# Fitting a nanobody to a Photorhabdus carrier domain

The target, from a Photorhabdus carrier domain-containing protein: MKDNGYKSYKYNLGIKGQYMELEQKVLSIVNKIARKNVELGDELLKKNLIDSITTVDLILELQEEFDCYIPATDAESILETPKSIINYLNNLK

The starting nanobody (VHH): QLQLVESGGGLVQAGGSLRLSCTASGSSYLMGWFRQGPGKEREFVASINVRSGRTYYVDSVKGRFTISRDNAKNTLYLQMNSLKSEDTAVYYCAAGDILGSRLGDHWGKGTRVTVSS

Computed backbone of the complex, before any changes:
């Protein structure tokens, strides 16, 4: 009955350690979905690191991990790169 | 080996309703529906996370379709209301594995829905 999967997620502008934790979590998720290691600037669809089906998987995993919503109509821009994902998550409350 | 069997497809008039079912032979924490219309690629429709109950819908079906699950029967449902001709497609049940990775890891054979004007 331990660390029960509850996650207290929050961002704080200017806290470098929490940015690196967010970055590591996002890269871990993207690497898992793409089944290869990606870099922050990799254009995920353009480089065929994900496709239309795995884009949905990425959205779903991000929403569960960060308890957020990613509108389907905005997904292409939000998921353009791991960096754009981090920026989106960092701007949520 | 996870097996997914869809049922409930058929011919329905525009404005009508249809309920799809998908029976799973094993456990999955993430289940959903995709569809493939004539001449189109397979596209996402809806998903449900079995643990959290979180649902997610493509915008074109929000307010018209409802995804749900009967845990006792290990059955996934898609209630489709206010059907339109553009909803005509083969509908596929999909599931991730027990580790919750990808919906596209397991597919059913599909059930056809035809919406006539």
């Amino acid at each position: 009955m331990k660390d029960n999967g509850y996650k207290s997620y929050k961002y704080n502008l200017g806290i470098k350690g929490q940015y690196m934790e967010l970055e590591q979590k996002v890269l871990s998720i993207v690497n898992k979905i793409a089944r290869k290691n990606v870099e922050l600037g990799d254009e995920l669809l353009k480089k065929n690191l994900i496709d239309s089906i795995t884009t949905v998987d990425l959205i779903l995993e991000l929403q569960e991990e960060f308890d957020c919503y990613i509108p389907a109509t905005d997904a292409e821009s939000i998921l353009e790169t791991p960096k754009s994902i981090i920026n989106y998550l960092n701007n949520l409350k | 080996q996870l097996q997914l069997v869809e049922s409930g497809g058929g011919l329905v008039q525009a404005g009508g309703s249809l309920r799809l079912s998908c029976t799973a032979s094993g456990s999955s924490y993430l289940m959903g529906w995709f569809r493939q219309g004539p001449g189109k690629e397979r596209e996402f429709v809806a998903s449900i996370n079995v643990r959290s109950g979180r649902t997610y819908y493509v915008d074109s079906v929000k307010g018209r379709f409802t995804i749900s699950r009967d845990n006792a029967k290990n059955t996934l449902y898609l209630q489709m209301n206010s059907l339109k001709s553009e909803d005509t497609a083969v509908y596929y049940c999909a599931a991730g594995d027990i580790l919750g990775s990808r919906l596209g890891d397991h597919w059913g054979k599909g059930t056809r829905v035809t919406v006539s004007s």

The site on the target is mostly helical. Hydrophobic I53, V56, I59 and L60 lie among acidic D57, E61 and E64, with T54 and Q63 in the same stretch. K32, I33 and R35 add a basic patch, and a loop from D67 to P71 leads into A72 and T73.

All structures and binding effects here are computed rather than measured. Numbering runs sequentially along each chain, with no antibody scheme. Mutations are always in the nanobody, and each design is compared with the best one so far, the template.

## Nanobody loops and the acidic helix

The first design combines S52A and R102N. The starting nanobody cannot be placed reliably on the target, so neither old residue has known partners. The pair is likely to be detrimental to binding, and the template stays. This design has no dependable placement either, so contacts cannot explain the difference.

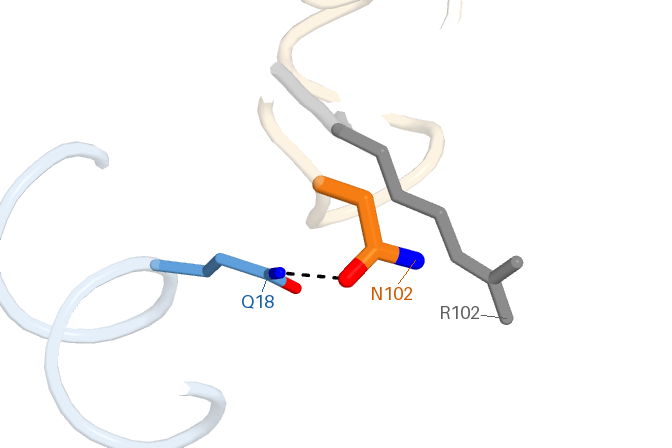
R102N near target Q18, with the old binder laid onto the new pose, the old side chain in gray, the new in orange and the target in blue. Here and below, any dashes link polar atoms that lie close in one sampled model; a bond that most other predictions lack is treated as absent in the text.

Here L30Y is examined, again with no contacts to assign to the old residue. Predicted binding is enhanced, and this design becomes the template. Y30 rests against target L60 and hydrogen bonds to target E61. Tyrosine probably suits this mixed surface because its ring can cover a leucine while its hydroxyl can reach a polar partner.

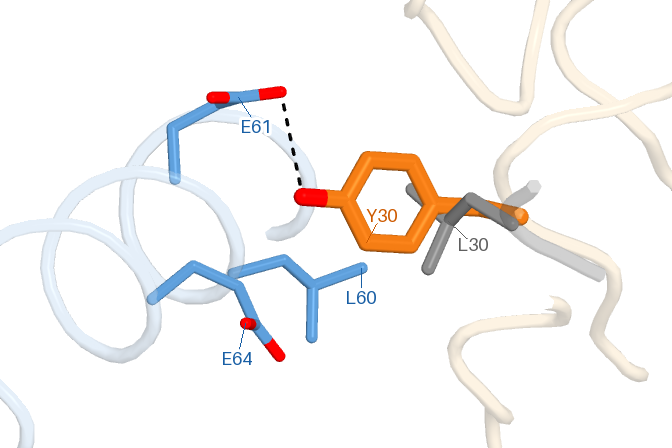
L30Y with target L60, E61 and E64.

Next come S52H and S101G. S52 only grazes target E64, and S101 brushes target K32, D57 and E61. The computed result is much tighter binding, and both mutations are carried forward. H52 hydrogen bonds to target E64, G101 has no consistent partner, and nanobody R54 loses its packing against target Q63. Histidine's longer reach may help, as may glycine's backbone freedom, but their contributions cannot be separated.

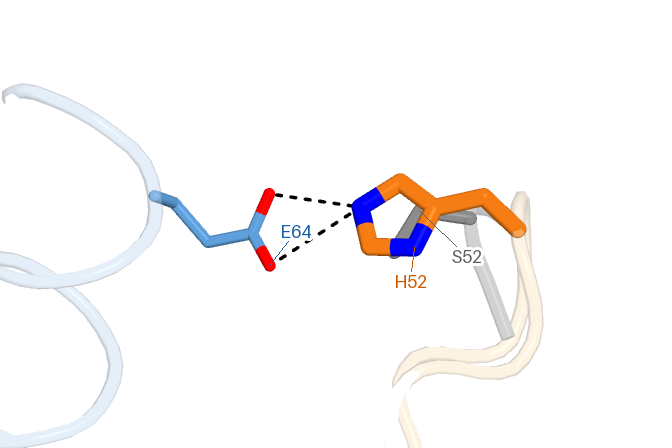
S52H with target E64.

## The basic patch and the target loop

H52R and R102E change two contacting residues. H52 has its bond to target E64, while R102 hydrogen bonds to the backbone of target I33 and lies against target I33, R35, T54 and D57, despite sharing R35's charge. Relative to the template, the pair is likely to be strongly detrimental. The nanobody no longer docks convincingly. Glutamate might seem a good partner for target R35, but it cannot donate a side-chain hydrogen bond and may repel target D57. H52R could share the blame.

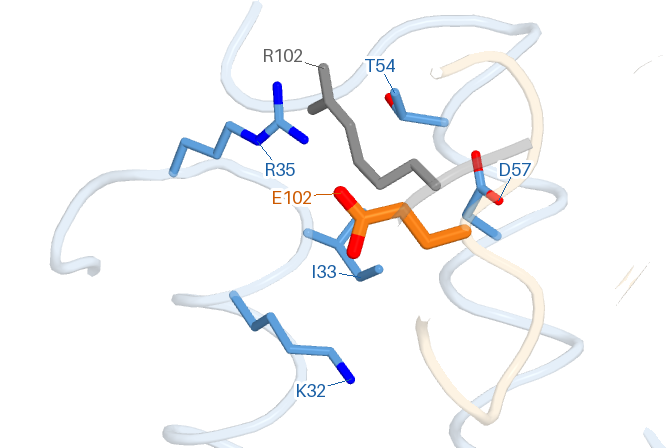
R102E overlaid on the template pose, with target K32, I33, R35, T54 and D57.

Y56R is examined alone. Y56 nestles among target I59, L60, Q63 and Y69 and hydrogen bonds to the backbone of target I70 and A72. Modelled binding is greatly diminished, and no reliable complex emerges. A flexible, charged arginine is presumably a poor substitute for a ring that fits a largely hydrophobic niche and holds its hydroxyl against the backbone.

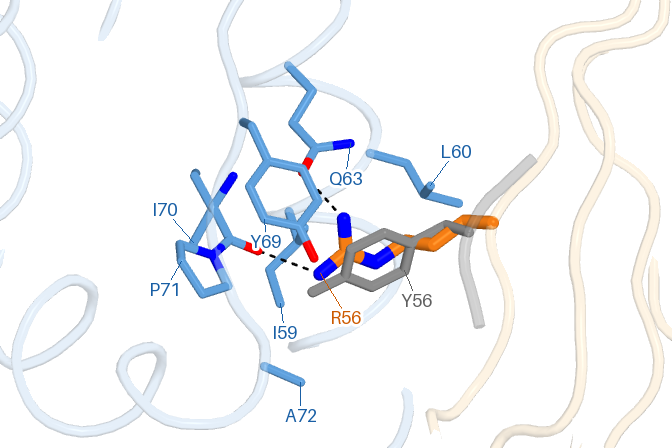
Y56R among target I59, L60, Q63 and Y69 to A72.

Another design pairs Y56R with L103E. Y56 occupies the niche just described, and the backbone of L103 hydrogen bonds to target D57. The calculation gives far weaker binding, with the nanobody's position unresolved. Y56R is enough to account for this, so any cost of placing glutamate near target D57 is hidden.

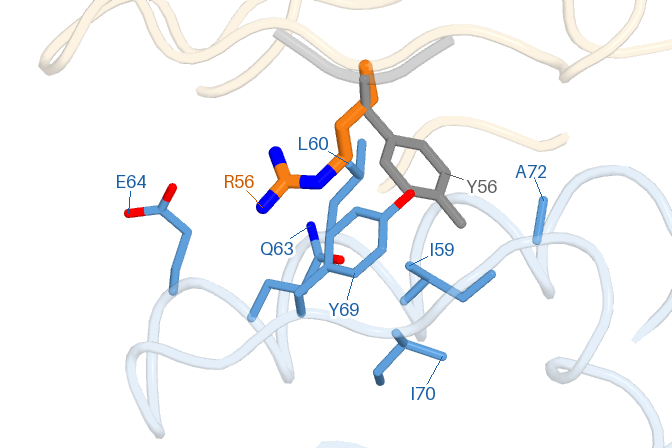
Y56R on the template pose, near target I59, L60, Q63, Y69, I70 and A72.

R102N now comes by itself, replacing the arginine that spans target I33, R35, T54 and D57. It is expected to be highly detrimental to binding. No trustworthy arrangement of the two proteins remains. Asparagine removes the like-charge pairing with target R35 but is probably too short to keep the packing and backbone bond, which seem to outweigh that repulsion.

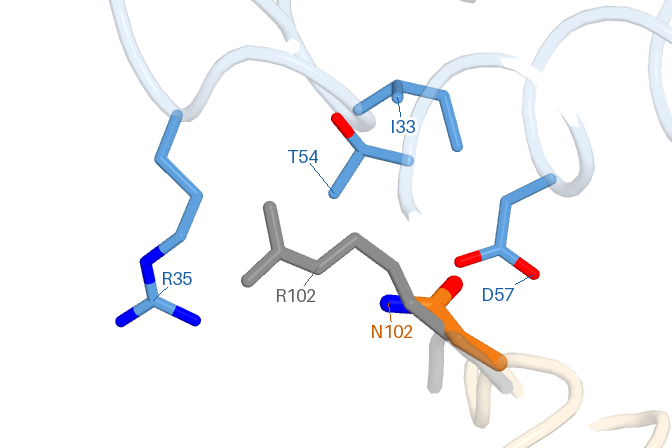
R102N with target I33, R35, T54 and D57.

Here R51K and R102H are examined together. R51 has no lasting contact, whereas R102 reaches across to the backbone of target I33. Predicted binding is sharply diminished. The nanobody shifts, K51 finds no stable partner, and H102 touches target I33 and D57 without the backbone bond or the packing on target R35 and T54. Lost reach at 102 is the likelier cause, as with asparagine, although R51K is not tested separately.

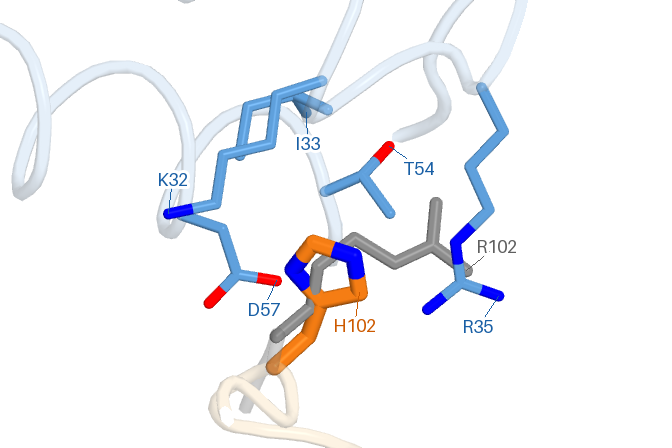
R102H with target K32, I33, R35, T54 and D57.

## Along the helix and its rim

Y29P replaces a tyrosine that only skims target E61. Much weaker binding is computed, and the docking becomes uncertain. So slight a contact hardly explains the loss. Proline restricts the backbone and lacks an amide hydrogen, so it may distort the loop that presents nanobody Y30.

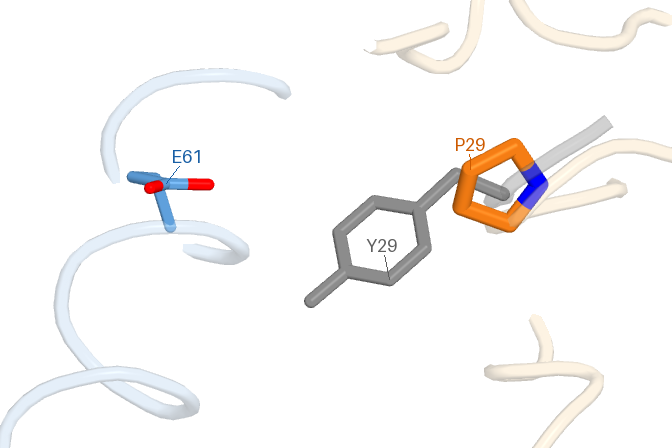
Y29P beside target E61.

R54K shortens a side chain that hydrogen bonds to the backbone of target Q63. It is likely to be about neutral for binding, and the template keeps R54. K54 forms a salt bridge with target D67, and nanobody D59 gains a hydrogen bond to target T73, but nanobody R102 stops packing against target I33. The gains and losses appear to cancel.

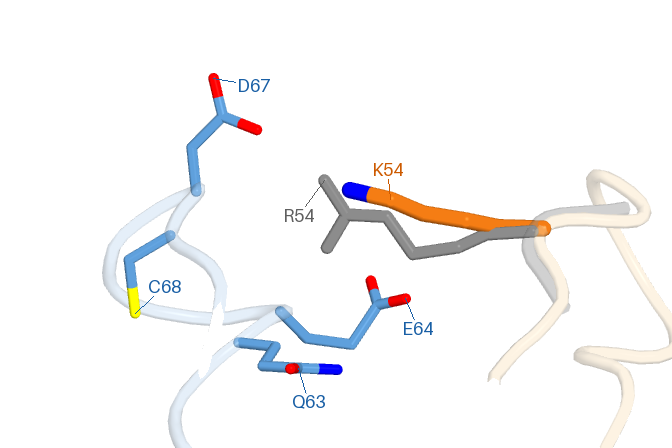
R54K with target Q63, E64, D67 and C68.

S47G and L103V are examined next. S47 makes glancing contact with target L60, and L103 has its backbone bond to target D57. Binding is greatly diminished in the model, which offers no settled orientation. Glycine could loosen the nanobody's strand, or β-branched valine could disturb the backbone at 103, but neither effect is isolated.

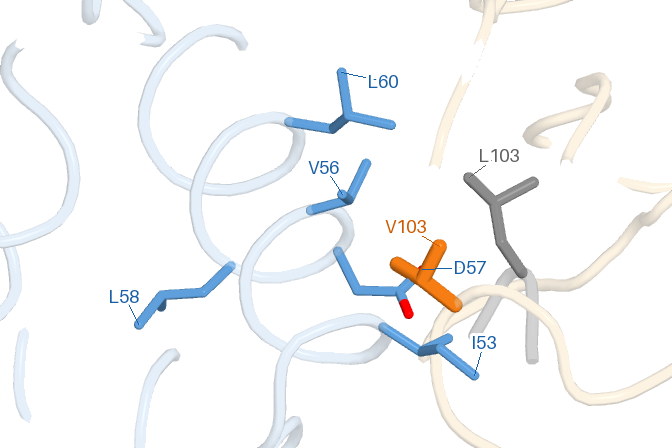
L103V superposed on the template pose, with target I53, V56, D57, L58 and L60.

L103H alone changes the residue whose main chain bonds to target D57. The prediction is far weaker binding, without a credible docked position. Histidine could in principle make the same bond, so that contact does not explain the result. Leucine's shape or hydrophobicity may help hold the loop in place.

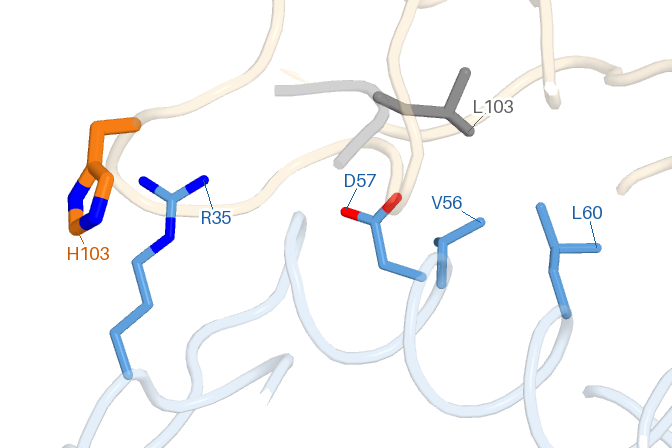
L103H on the template pose, with target R35, V56, D57 and L60.

Y30K and Y56R replace two rings with positive charges. In this template, Y30 lies against target L60 and E64 and bonds to the L60 backbone, while Y56 fills its niche beside target Y69. The pair is likely to be severely detrimental, and the model cannot place the nanobody with confidence. Y56R does this unaided, so we learn little about lysine at 30.

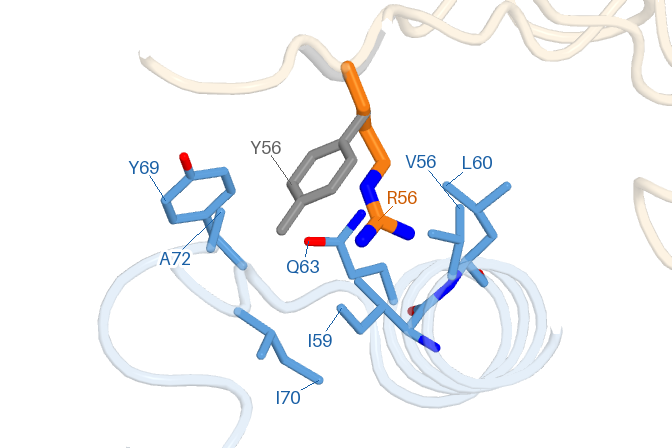
Y56R overlaid on the template pose, near target V56, I59, L60, Q63 and Y69.

Here Y56S is examined with L103I. Y56 links the target helix to the backbone of target I70 and A72, and L103 bonds to target D57. Expected binding is much diminished, with no well-defined complex. Serine keeps a hydroxyl but probably cannot deliver it to the backbone or fill the niche. Isoleucine, β-branched like valine, may add to the loss.

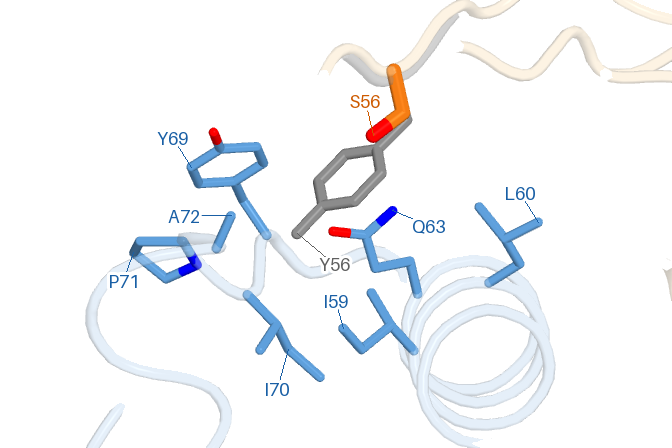
Y56S on the template pose, among target I59, L60, Q63 and Y69 to A72.

## The glutamate pair and neighbouring surfaces

Y29R and R51T alter two peripheral residues: Y29 scarcely meets target E61, and R51 has no regular partner. Tighter binding is computed, and this design becomes the template. R29 forms a salt bridge with target E61, although it also approaches the like charge of target K32. T51 makes no persistent contact, and nanobody L103 gains packing against target D57. The salt bridge is a plausible source of the gain, but an indirect effect of R51T cannot be excluded.

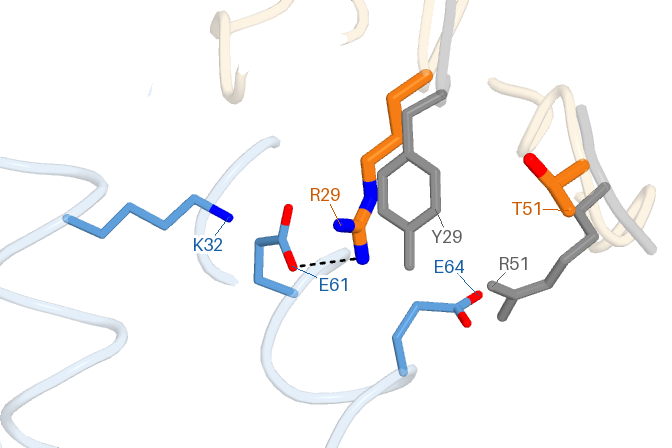
Y29R and R51T with target K32, E61 and E64.

Y30L and N49K follow. Y30 now covers target L60, E61 and E64, and N49 hydrogen bonds to that same E64. Relative to the template, the pair is likely to be very detrimental. K49 makes a salt bridge with target E64, but L30 retains only target L60. The smaller footprint fits the earlier preference for tyrosine at 30, though lysine may carry its own cost. A new salt bridge does not guarantee a better design.

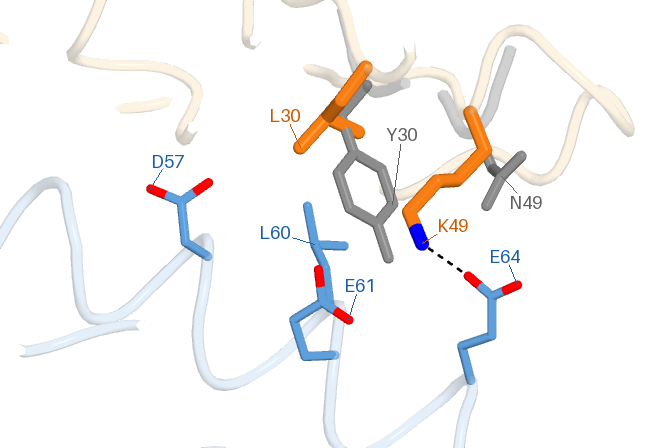
Y30L and N49K with target D57, L60, E61 and E64.

Here Y56W and R102L are examined. Y56 contacts target I59, L60, Q63, Y69 and A72 and keeps its backbone bonds, while R102 still bridges target I33, R35, T54 and D57. Predicted binding is greatly diminished, and no clear binding mode survives. Tryptophan is bulkier and lacks the hydroxyl, and leucine's side chain cannot hydrogen bond, so either or both could be responsible.

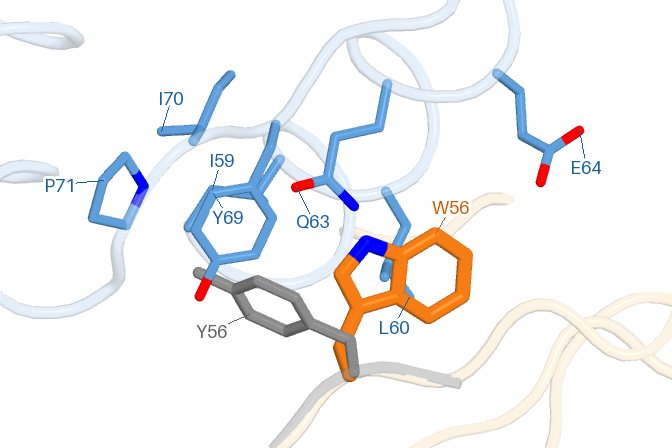
Y56W superposed on the template pose, near target I59, L60, Q63, E64 and Y69 to P71.

## The whole interface

The best design carries Y29R, L30Y, R51T, S52H and S101G. It is predicted to bind far better than the start, with moderate confidence in the modelled interface.

Its sequence: QLQLVESGGGLVQAGGSLRLSCTASGSSRYMGWFRQGPGKEREFVASINVTHGRTYYVDSVKGRFTISRDNAKNTLYLQMNSLKSEDTAVYYCAAGDILGGRLGDHWGKGTRVTVSS

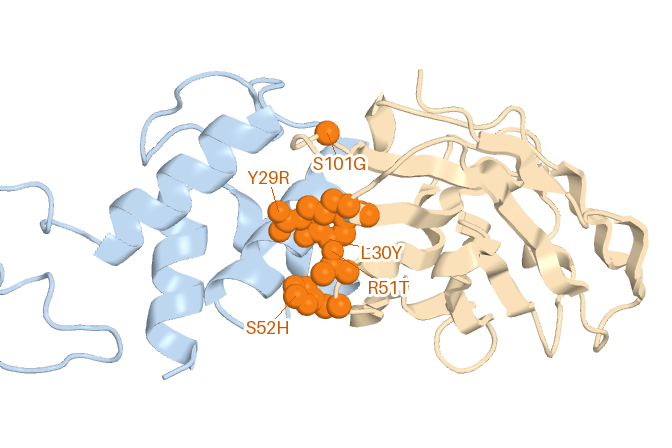
The final complex, with the target in pale blue, the nanobody in pale orange and side chains that differ from the start as orange spheres.

The predictions favor tyrosine at nanobody position 56, to fill the niche by target I59, L60 and Y69 and bond to the backbone, and arginine at 102, long enough to reach target I33. They also favor tyrosine at 30 over target L60 and the glutamates, and leucine at 103 beside target D57.

Around these, nanobody F34 and W107 cover target I53, and nanobody F44 covers target V56. Nanobody R29, N49, K62 and D105 make polar contacts with target E61, E64, Y69 and R35, respectively, and position 54 accepts arginine or lysine. Nanobody T51, H52 and G101 arrive in favorable pairs but show no steady contact in the final model.

The models argue against arginine at 56, asparagine at 102, histidine at 103 and proline at 29. Every other replacement of Y30, Y56, R102 or L103 also fares badly, though only tested alongside a second mutation. This target appears to want shape fit and backbone hydrogen bonds preserved first, with complementary charges added around them.